Biochemist: The target is a bacterial adenine phosphoribosyltransferase: MLLRKKGMIDLKKFIRQIPDWPKPGINFKDISPLLQNSDAFALAVQKLCLPFAGSQIDKIAGIDARGFIFASVCAHRLKKGFIMARKKDKLPPKVVSTKYALEYSENELEIQIDSVKQGENVLIIDDVLATGGTTKATAELIETLGGNIVGYSFLIELTGLKGRKMLSKYKINSIIKYKW

The starting minibinder is: QHPFTKEQVQEMINIVLELGDKMQEDNDDGDDSEDDKAYKRFMTIVQIRVLDILLAEFLAIDQ

A model of the two together, with the target as the first chain:
Amino acid sequence: MLLRKKGMIDLKKFIRQIPDWPKPGINFKDISPLLQNSDAFALAVQKLCLPFAGSQIDKIAGIDARGFIFASVCAHRLKKGFIMARKKDKLPPKVVSTKYALEYSENELEIQIDSVKQGENVLIIDDVLATGGTTKATAELIETLGGNIVGYSFLIELTGLKGRKMLSKYKINSIIKYKW
Amino acid sequence: QHPFTKEQVQEMINIVLELGDKMQEDNDDGDDSEDDKAYKRFMTIVQIRVLDILLAEFLAIDQ
């Protein structure tokens, strides 16, 4: 028993926690060490997308900016198209926008009107599920264009912020959990 | 044409993912010797390679 430990690399060990950054009270989850290690990065991508391989997916959406990293790689691996959900004024017209972030007027999100066709199925991938607000806004933009949400996949879930409840309408996958 | 359905390959993918999660949860707080580090890396690479093969098989069924 003690001669050989069971195990696999622990992706959580590749997340650097930076207390009180960028503001007091924020415990920032720095994903850079995970991105810089090829085995950790490959495993994270597989854990993000493979639970959905059997789902009917037409496109994968990523959220500005760190969500683009994982969503684009997952889209490539599943042989699907990739959609950028971006902050206001970052995408060339024509776009649809949402102002769901009432306390973050500069955090309006947009997608291009031709990014989703009526009836297409979209998986949303992001790096962190916190309150779920930006993810819900992205889902609403896709639904405004006639798309359907397959589900959500996150590298990190901050369970204490209860974003899972906000997103409870669809399947949610998360790989690494922190309370905060 | 293919020996497996998409559903069967997805089931295999899920089993491999669950096994990997279970192996990670069984990690313990003991010291990581150099042999322990090597074993963890080896098992991780094995999982990555198996999942790559299963994904390729899954995508081929759509052809």

Structural biologist: All structures and binding effects here are computed, and none has been tested experimentally.

Biochemist: The first mutant changes the binder's Leu51 to Phe and Leu59 to Met. In helix 2, Leu51 rests on target Gln46 and Leu50, and Leu59 on target Lys79. Does it bind more tightly?

Structural biologist: No, far less tightly in the prediction, with no reliable bound arrangement. Phenylalanine may be too bulky, but either swap could be responsible.

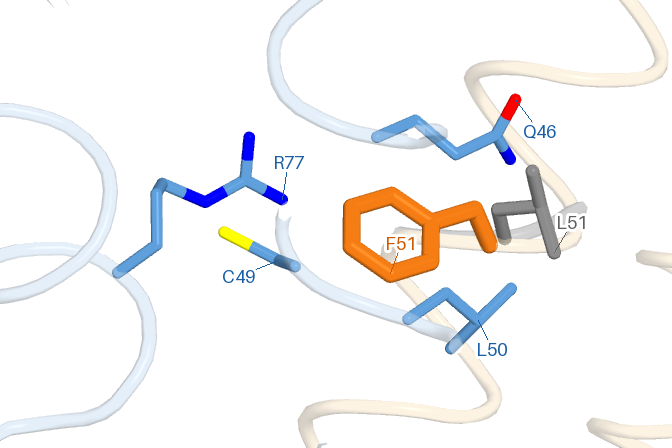
Leu51 to Phe near target Gln46, Leu50 and Arg77, with the old side chain gray, the new one orange and target residues blue. These views use one predicted model apiece and draw its polar contacts as dashes; a bond that most other predictions lack is treated as absent in the text.

Biochemist: True or false: Asp36 to Tyr with Lys40 to Met boosts affinity. In helix 2, Asp36 has no steady partner, while Lys40 touches target Gly7 and Met8, near the like-charged target Lys13.

Structural biologist: False; predicted affinity plunges and the binder's placement becomes uncertain. Losing an acid beside a lysine-rich target loop might matter, but the swaps aren't separated.

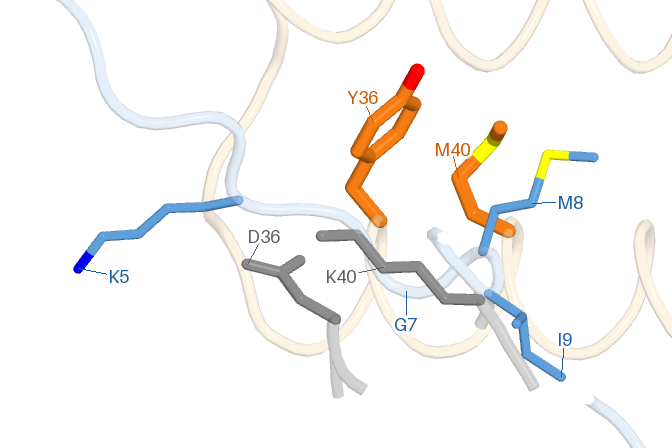
Asp36 to Tyr and Lys40 to Met, with target Lys5, Gly7, Met8 and Ile9.

Biochemist: Rate Asp52 to Thr. This helix 2 aspartate hydrogen-bonds to target Gln46 and forms a salt bridge with target Arg77.

Structural biologist: It hurts predicted binding, and no dependable complex emerges. Neutral threonine cannot replace the salt bridge, which probably explains the loss.

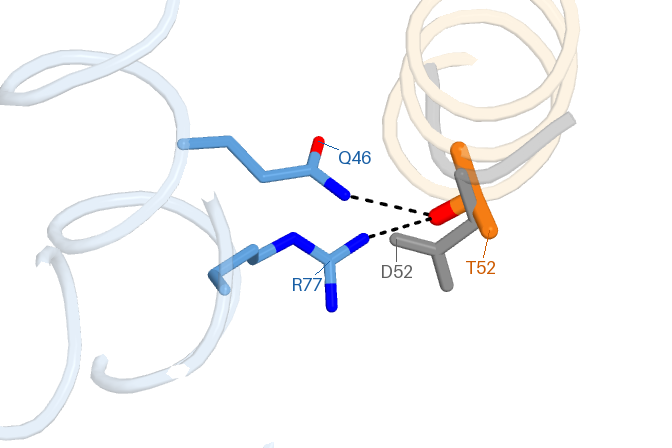
Asp52 to Thr, with target Gln46 and Arg77.

Biochemist: Gln24, in helix 1, lies against target Asp10 and hydrogen-bonds to it. Does Gln24 to Arg give better affinity?

Structural biologist: No, poorer predicted affinity, without a settled binding mode. Arginine could pair with that aspartate in principle, but may be too long, or repelled by target Lys47.

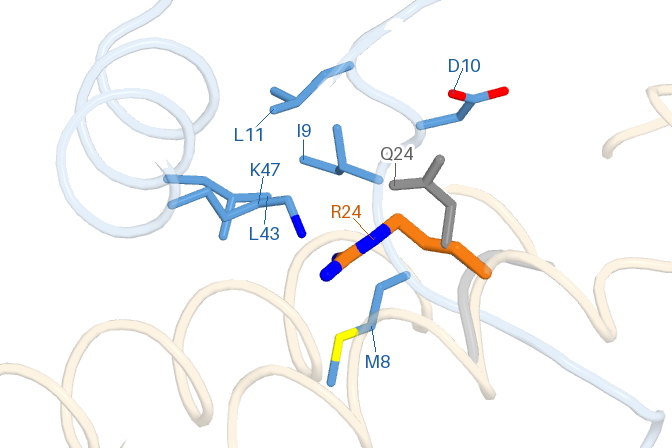
Gln24 to Arg, with target Met8, Asp10 and Lys47.

Biochemist: Should I prioritize Ile48 to Ala? This helix 2 isoleucine nestles among target Asp39, Ala42, Leu43 and Gln46, and its backbone hydrogen-bonds to that glutamine.

Structural biologist: No, predicted binding falls steeply and the docking becomes unreliable. Alanine likely leaves a hollow where the larger side chain was buried.

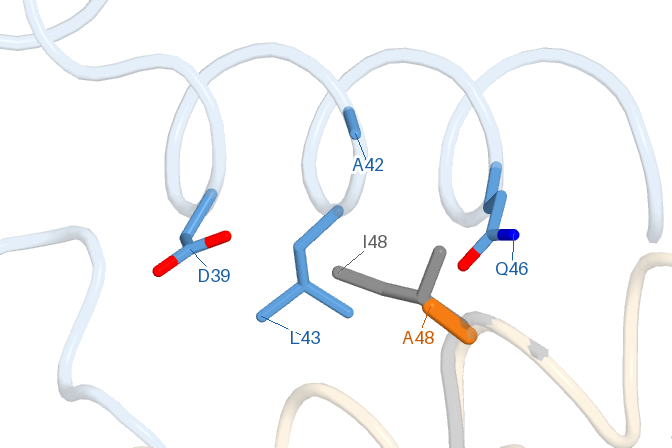
Ile48 to Ala, with target Asp39, Ala42, Leu43 and Gln46.

Biochemist: Does Asp28 to Glu with Gln47 to Glu tighten binding? Asp28, in the loop, grazes target Lys5; Gln47, in helix 2, touches target Met8.

Structural biologist: No, predicted binding is about as tight, so neither is kept. Glu47 still meets target Met8, Glu28 finds no steady partner, and binder Gln24 loses its hydrogen bond. Glutamate's resemblance to glutamine probably preserves the packing.

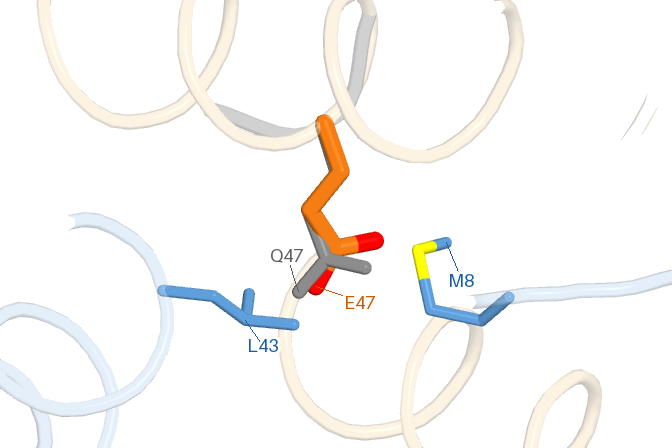
Gln47 to Glu, with target Met8 and Leu43.

Biochemist: True or false: Gln47 to Lys, at that same contact with target Met8, raises affinity.

Structural biologist: False; computed affinity drops sharply, leaving no trustworthy complex. Since glutamate is tolerated, I suspect the positive charge, with target Lys47 nearby.

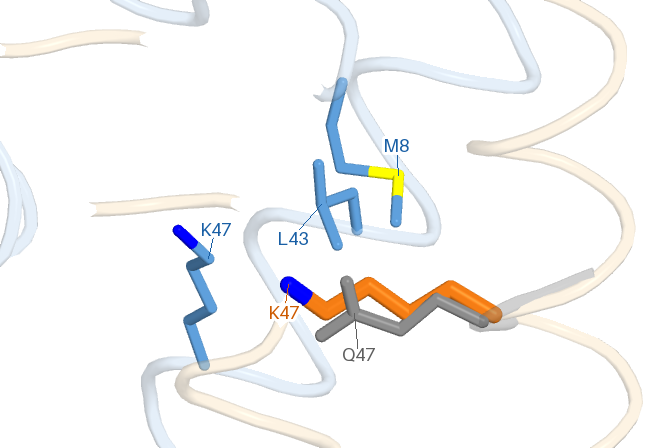
Binder Gln47 to Lys, with target Met8, Leu43 and Lys47.

Biochemist: Gln24 to Ala replaces the side chain bonded to target Asp10. Helps, hurts or neutral?

Structural biologist: Neutral in the prediction, and not carried forward. Alanine touches target Met8 instead, suggesting the hydrogen bond is dispensable.

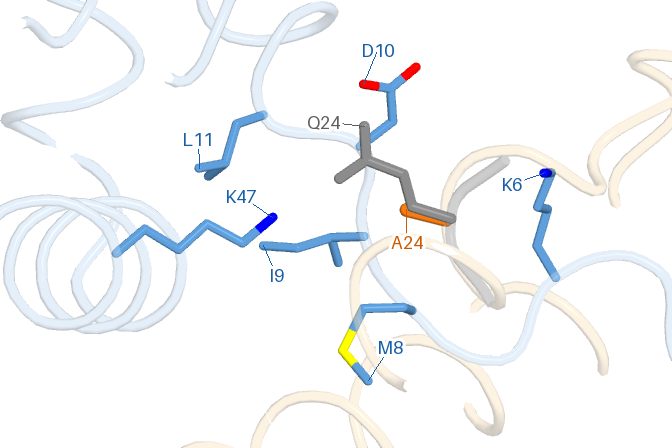
Gln24 to Ala, with target Met8 and Asp10.

Biochemist: Is affinity better with Leu17 to Phe and Leu55 to Ala? Leu17, in helix 1, contacts target Lys47, Leu50 and Pro51; Leu55, in helix 2, contacts target Leu50 and Arg77.

Structural biologist: No, it is predicted to be poorer, and the binder's position is unclear. Crowding from phenylalanine or a gap from alanine could disturb the hydrophobic patch around target Leu50.

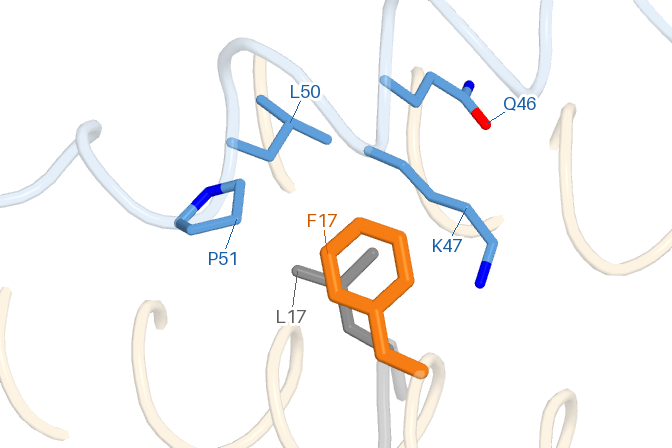
Leu17 to Phe, with target Lys47, Leu50 and Pro51.

Biochemist: Should I prioritize Gln24 to Val, again replacing the partner of target Asp10?

Structural biologist: Yes, predicted binding rises, making this the best design so far. Valine touches target Met8 and Asp10. Binder Met23 gains backbone hydrogen bonds to target Gly7 and Met8, though some contacts disappear, including binder Asn27's bond to target Met8. A compact hydrophobic group probably fills space that alanine cannot, without arginine's length or charge.

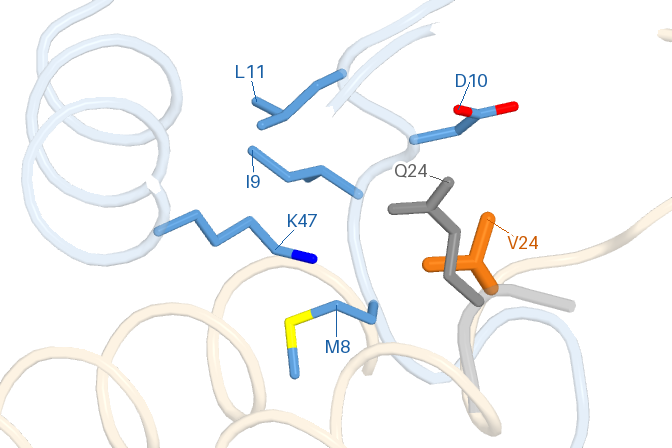
Gln24 to Val, with target Met8, Ile9 and Asp10.

Biochemist: On that Val24 design, do Ser33 to Thr and Lys40 to Met tighten binding? Ser33, in the loop, has no steady partner; Lys40 now touches target Lys6, Met8 and Ile9.

Structural biologist: Yes, the modelled binding is tighter, and both are kept. Thr33 stays clear of the target, while Met40 lies against target Lys6 and Met8. Binder Asn27 takes over from Met23 in bonding to the target's Gly7 and Met8 backbone. Removing a positive charge near target lysines may help, but neither swap is isolated. The earlier loss with Met40 may reflect Tyr36 or the different background.

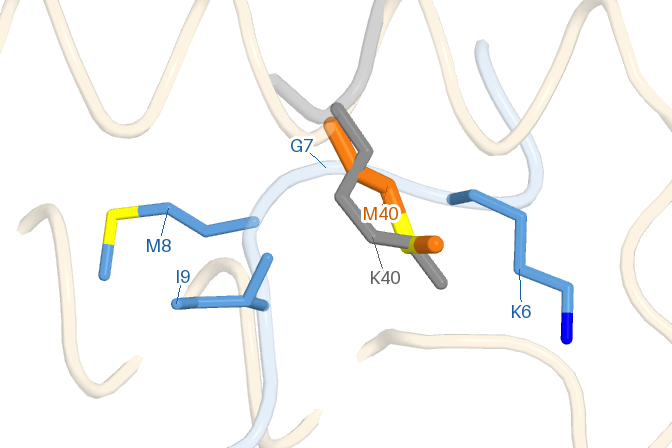
Lys40 to Met, with target Lys6, Gly7, Met8 and Ile9.

Biochemist: True or false: Asn14 to Asp with Ile48 to Leu boosts affinity. Asn14, in helix 1, brushes target Pro51; Ile48 still sits among target Asp39, Ala42, Leu43 and Gln46.

Structural biologist: False; expected affinity falls below that of the best design so far. Asp14 still only brushes the proline, while Leu48 loses the contact with target Asp39 and the backbone bond to target Gln46. Isoleucine's branching may fit better, though Asp14 could contribute.

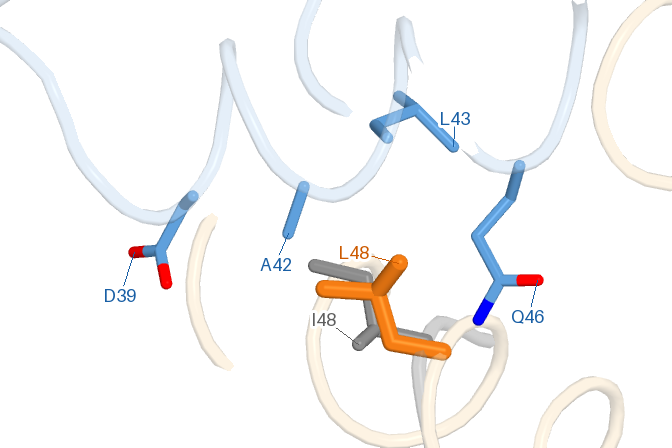
Ile48 to Leu, with target Asp39, Ala42, Leu43 and Gln46.

Biochemist: Rate Arg41 to Thr, in helix 2, where arginine forms a salt bridge with target Asp39.

Structural biologist: It hurts badly in the prediction. Threonine scarcely reaches the aspartate, and binder Asn27 and Asp28 lose bonds to the target's backbone. The salt bridge probably anchors this end of the interface.

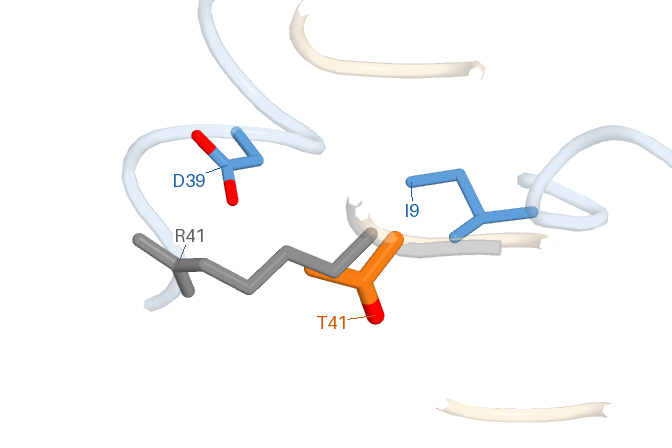
Arg41 to Thr, with target Ile9 and Asp39.

Biochemist: Does Gln10 to Arg give better affinity? This helix 1 glutamine hydrogen-bonds to the backbone of target Leu50, Ala53 and Gly54.

Structural biologist: No, predicted affinity is about equal, so glutamine stays. Arginine merely leans on target Gly54, suggesting those exposed bonds contribute little overall.

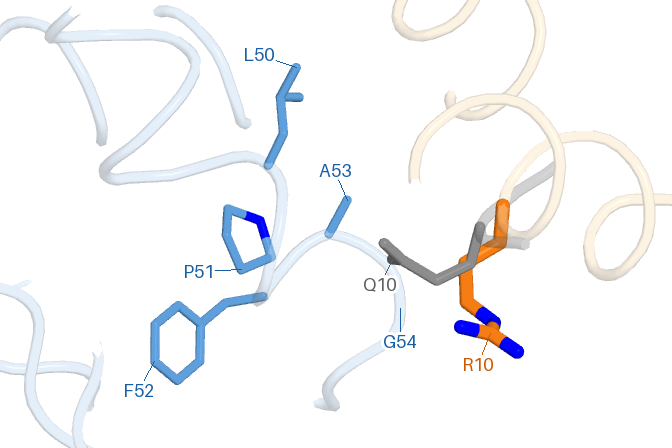
Gln10 to Arg, with target Leu50, Ala53 and Gly54.

Biochemist: Should I prioritize Phe58 to Met? The ring, in helix 2, covers target Ala53 and Gly54.

Structural biologist: Yes, predicted binding rises, and this becomes the best design so far. Methionine keeps those partners, and the binder's own Lys6 now reaches target Gly54. A flexible chain may suit this shallow surface, though the contacts explain little.

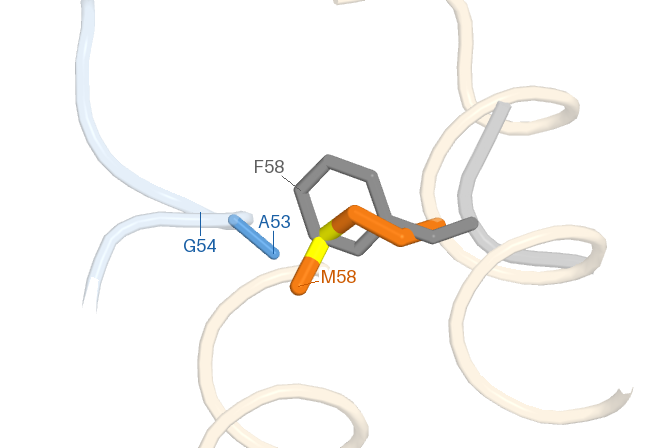
Phe58 to Met, with target Ala53 and Gly54.

Biochemist: Does Asp28 to Glu alone tighten binding? Asp28 now rests against target Lys5, with backbone hydrogen bonds to it and target Lys6.

Structural biologist: No, it is predicted to bind about as tightly, so aspartate stays. Glutamate keeps those contacts and adds a salt bridge to target Lys5, perhaps too exposed to water to matter.

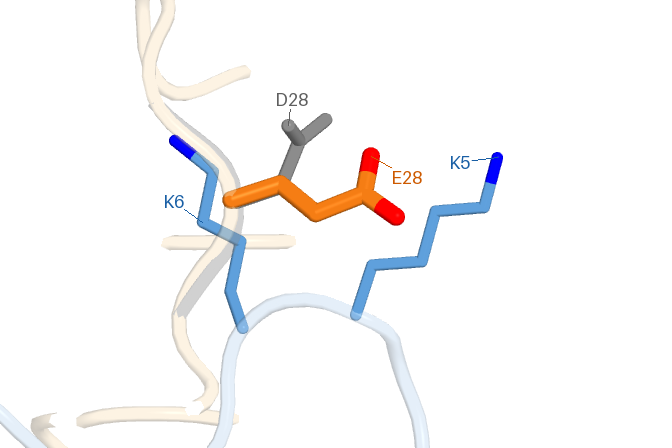
Asp28 to Glu, with target Lys5 and Lys6.

Biochemist: Which design is best overall?

Structural biologist: The one carrying Gln24 to Val, Ser33 to Thr, Lys40 to Met and Phe58 to Met, with a confidently modelled interface and far better predicted binding than the start: QHPFTKEQVQEMINIVLELGDKMVEDNDDGDDTEDDKAYMRFMTIVQIRVLDILLAEMLAIDQ

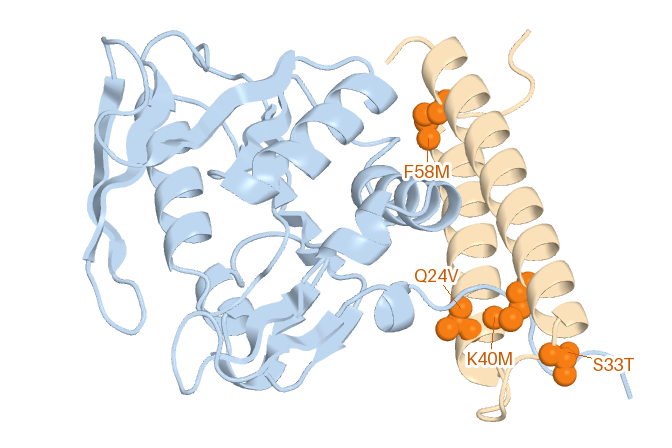
The final complex, with the target pale blue, the binder pale orange and the changed side chains as orange spheres.

Biochemist: What does this target want from a binder?

Structural biologist: The predictions favor a hydrophobic core flanked by salt bridges. Binder Ile48 fills the site around target Ala42 and Leu43, while leucines at binder positions 17, 51 and 55 cover the region around target Leu50 and Pro51. Binder Arg41 pairs with target Asp39, and binder Asp52 with target Arg77.

Near target Met8, they favor a compact hydrophobic residue at binder position 24, glutamine or glutamate at 47, and methionine at 40, at least alongside Thr33. Methionine at 58 suits target Ala53 and Gly54. They argue against positive charge at binder positions 24 and 47, shrinking Ile48, breaking either salt bridge and, less certainly, putting aromatic rings in place of the core leucines.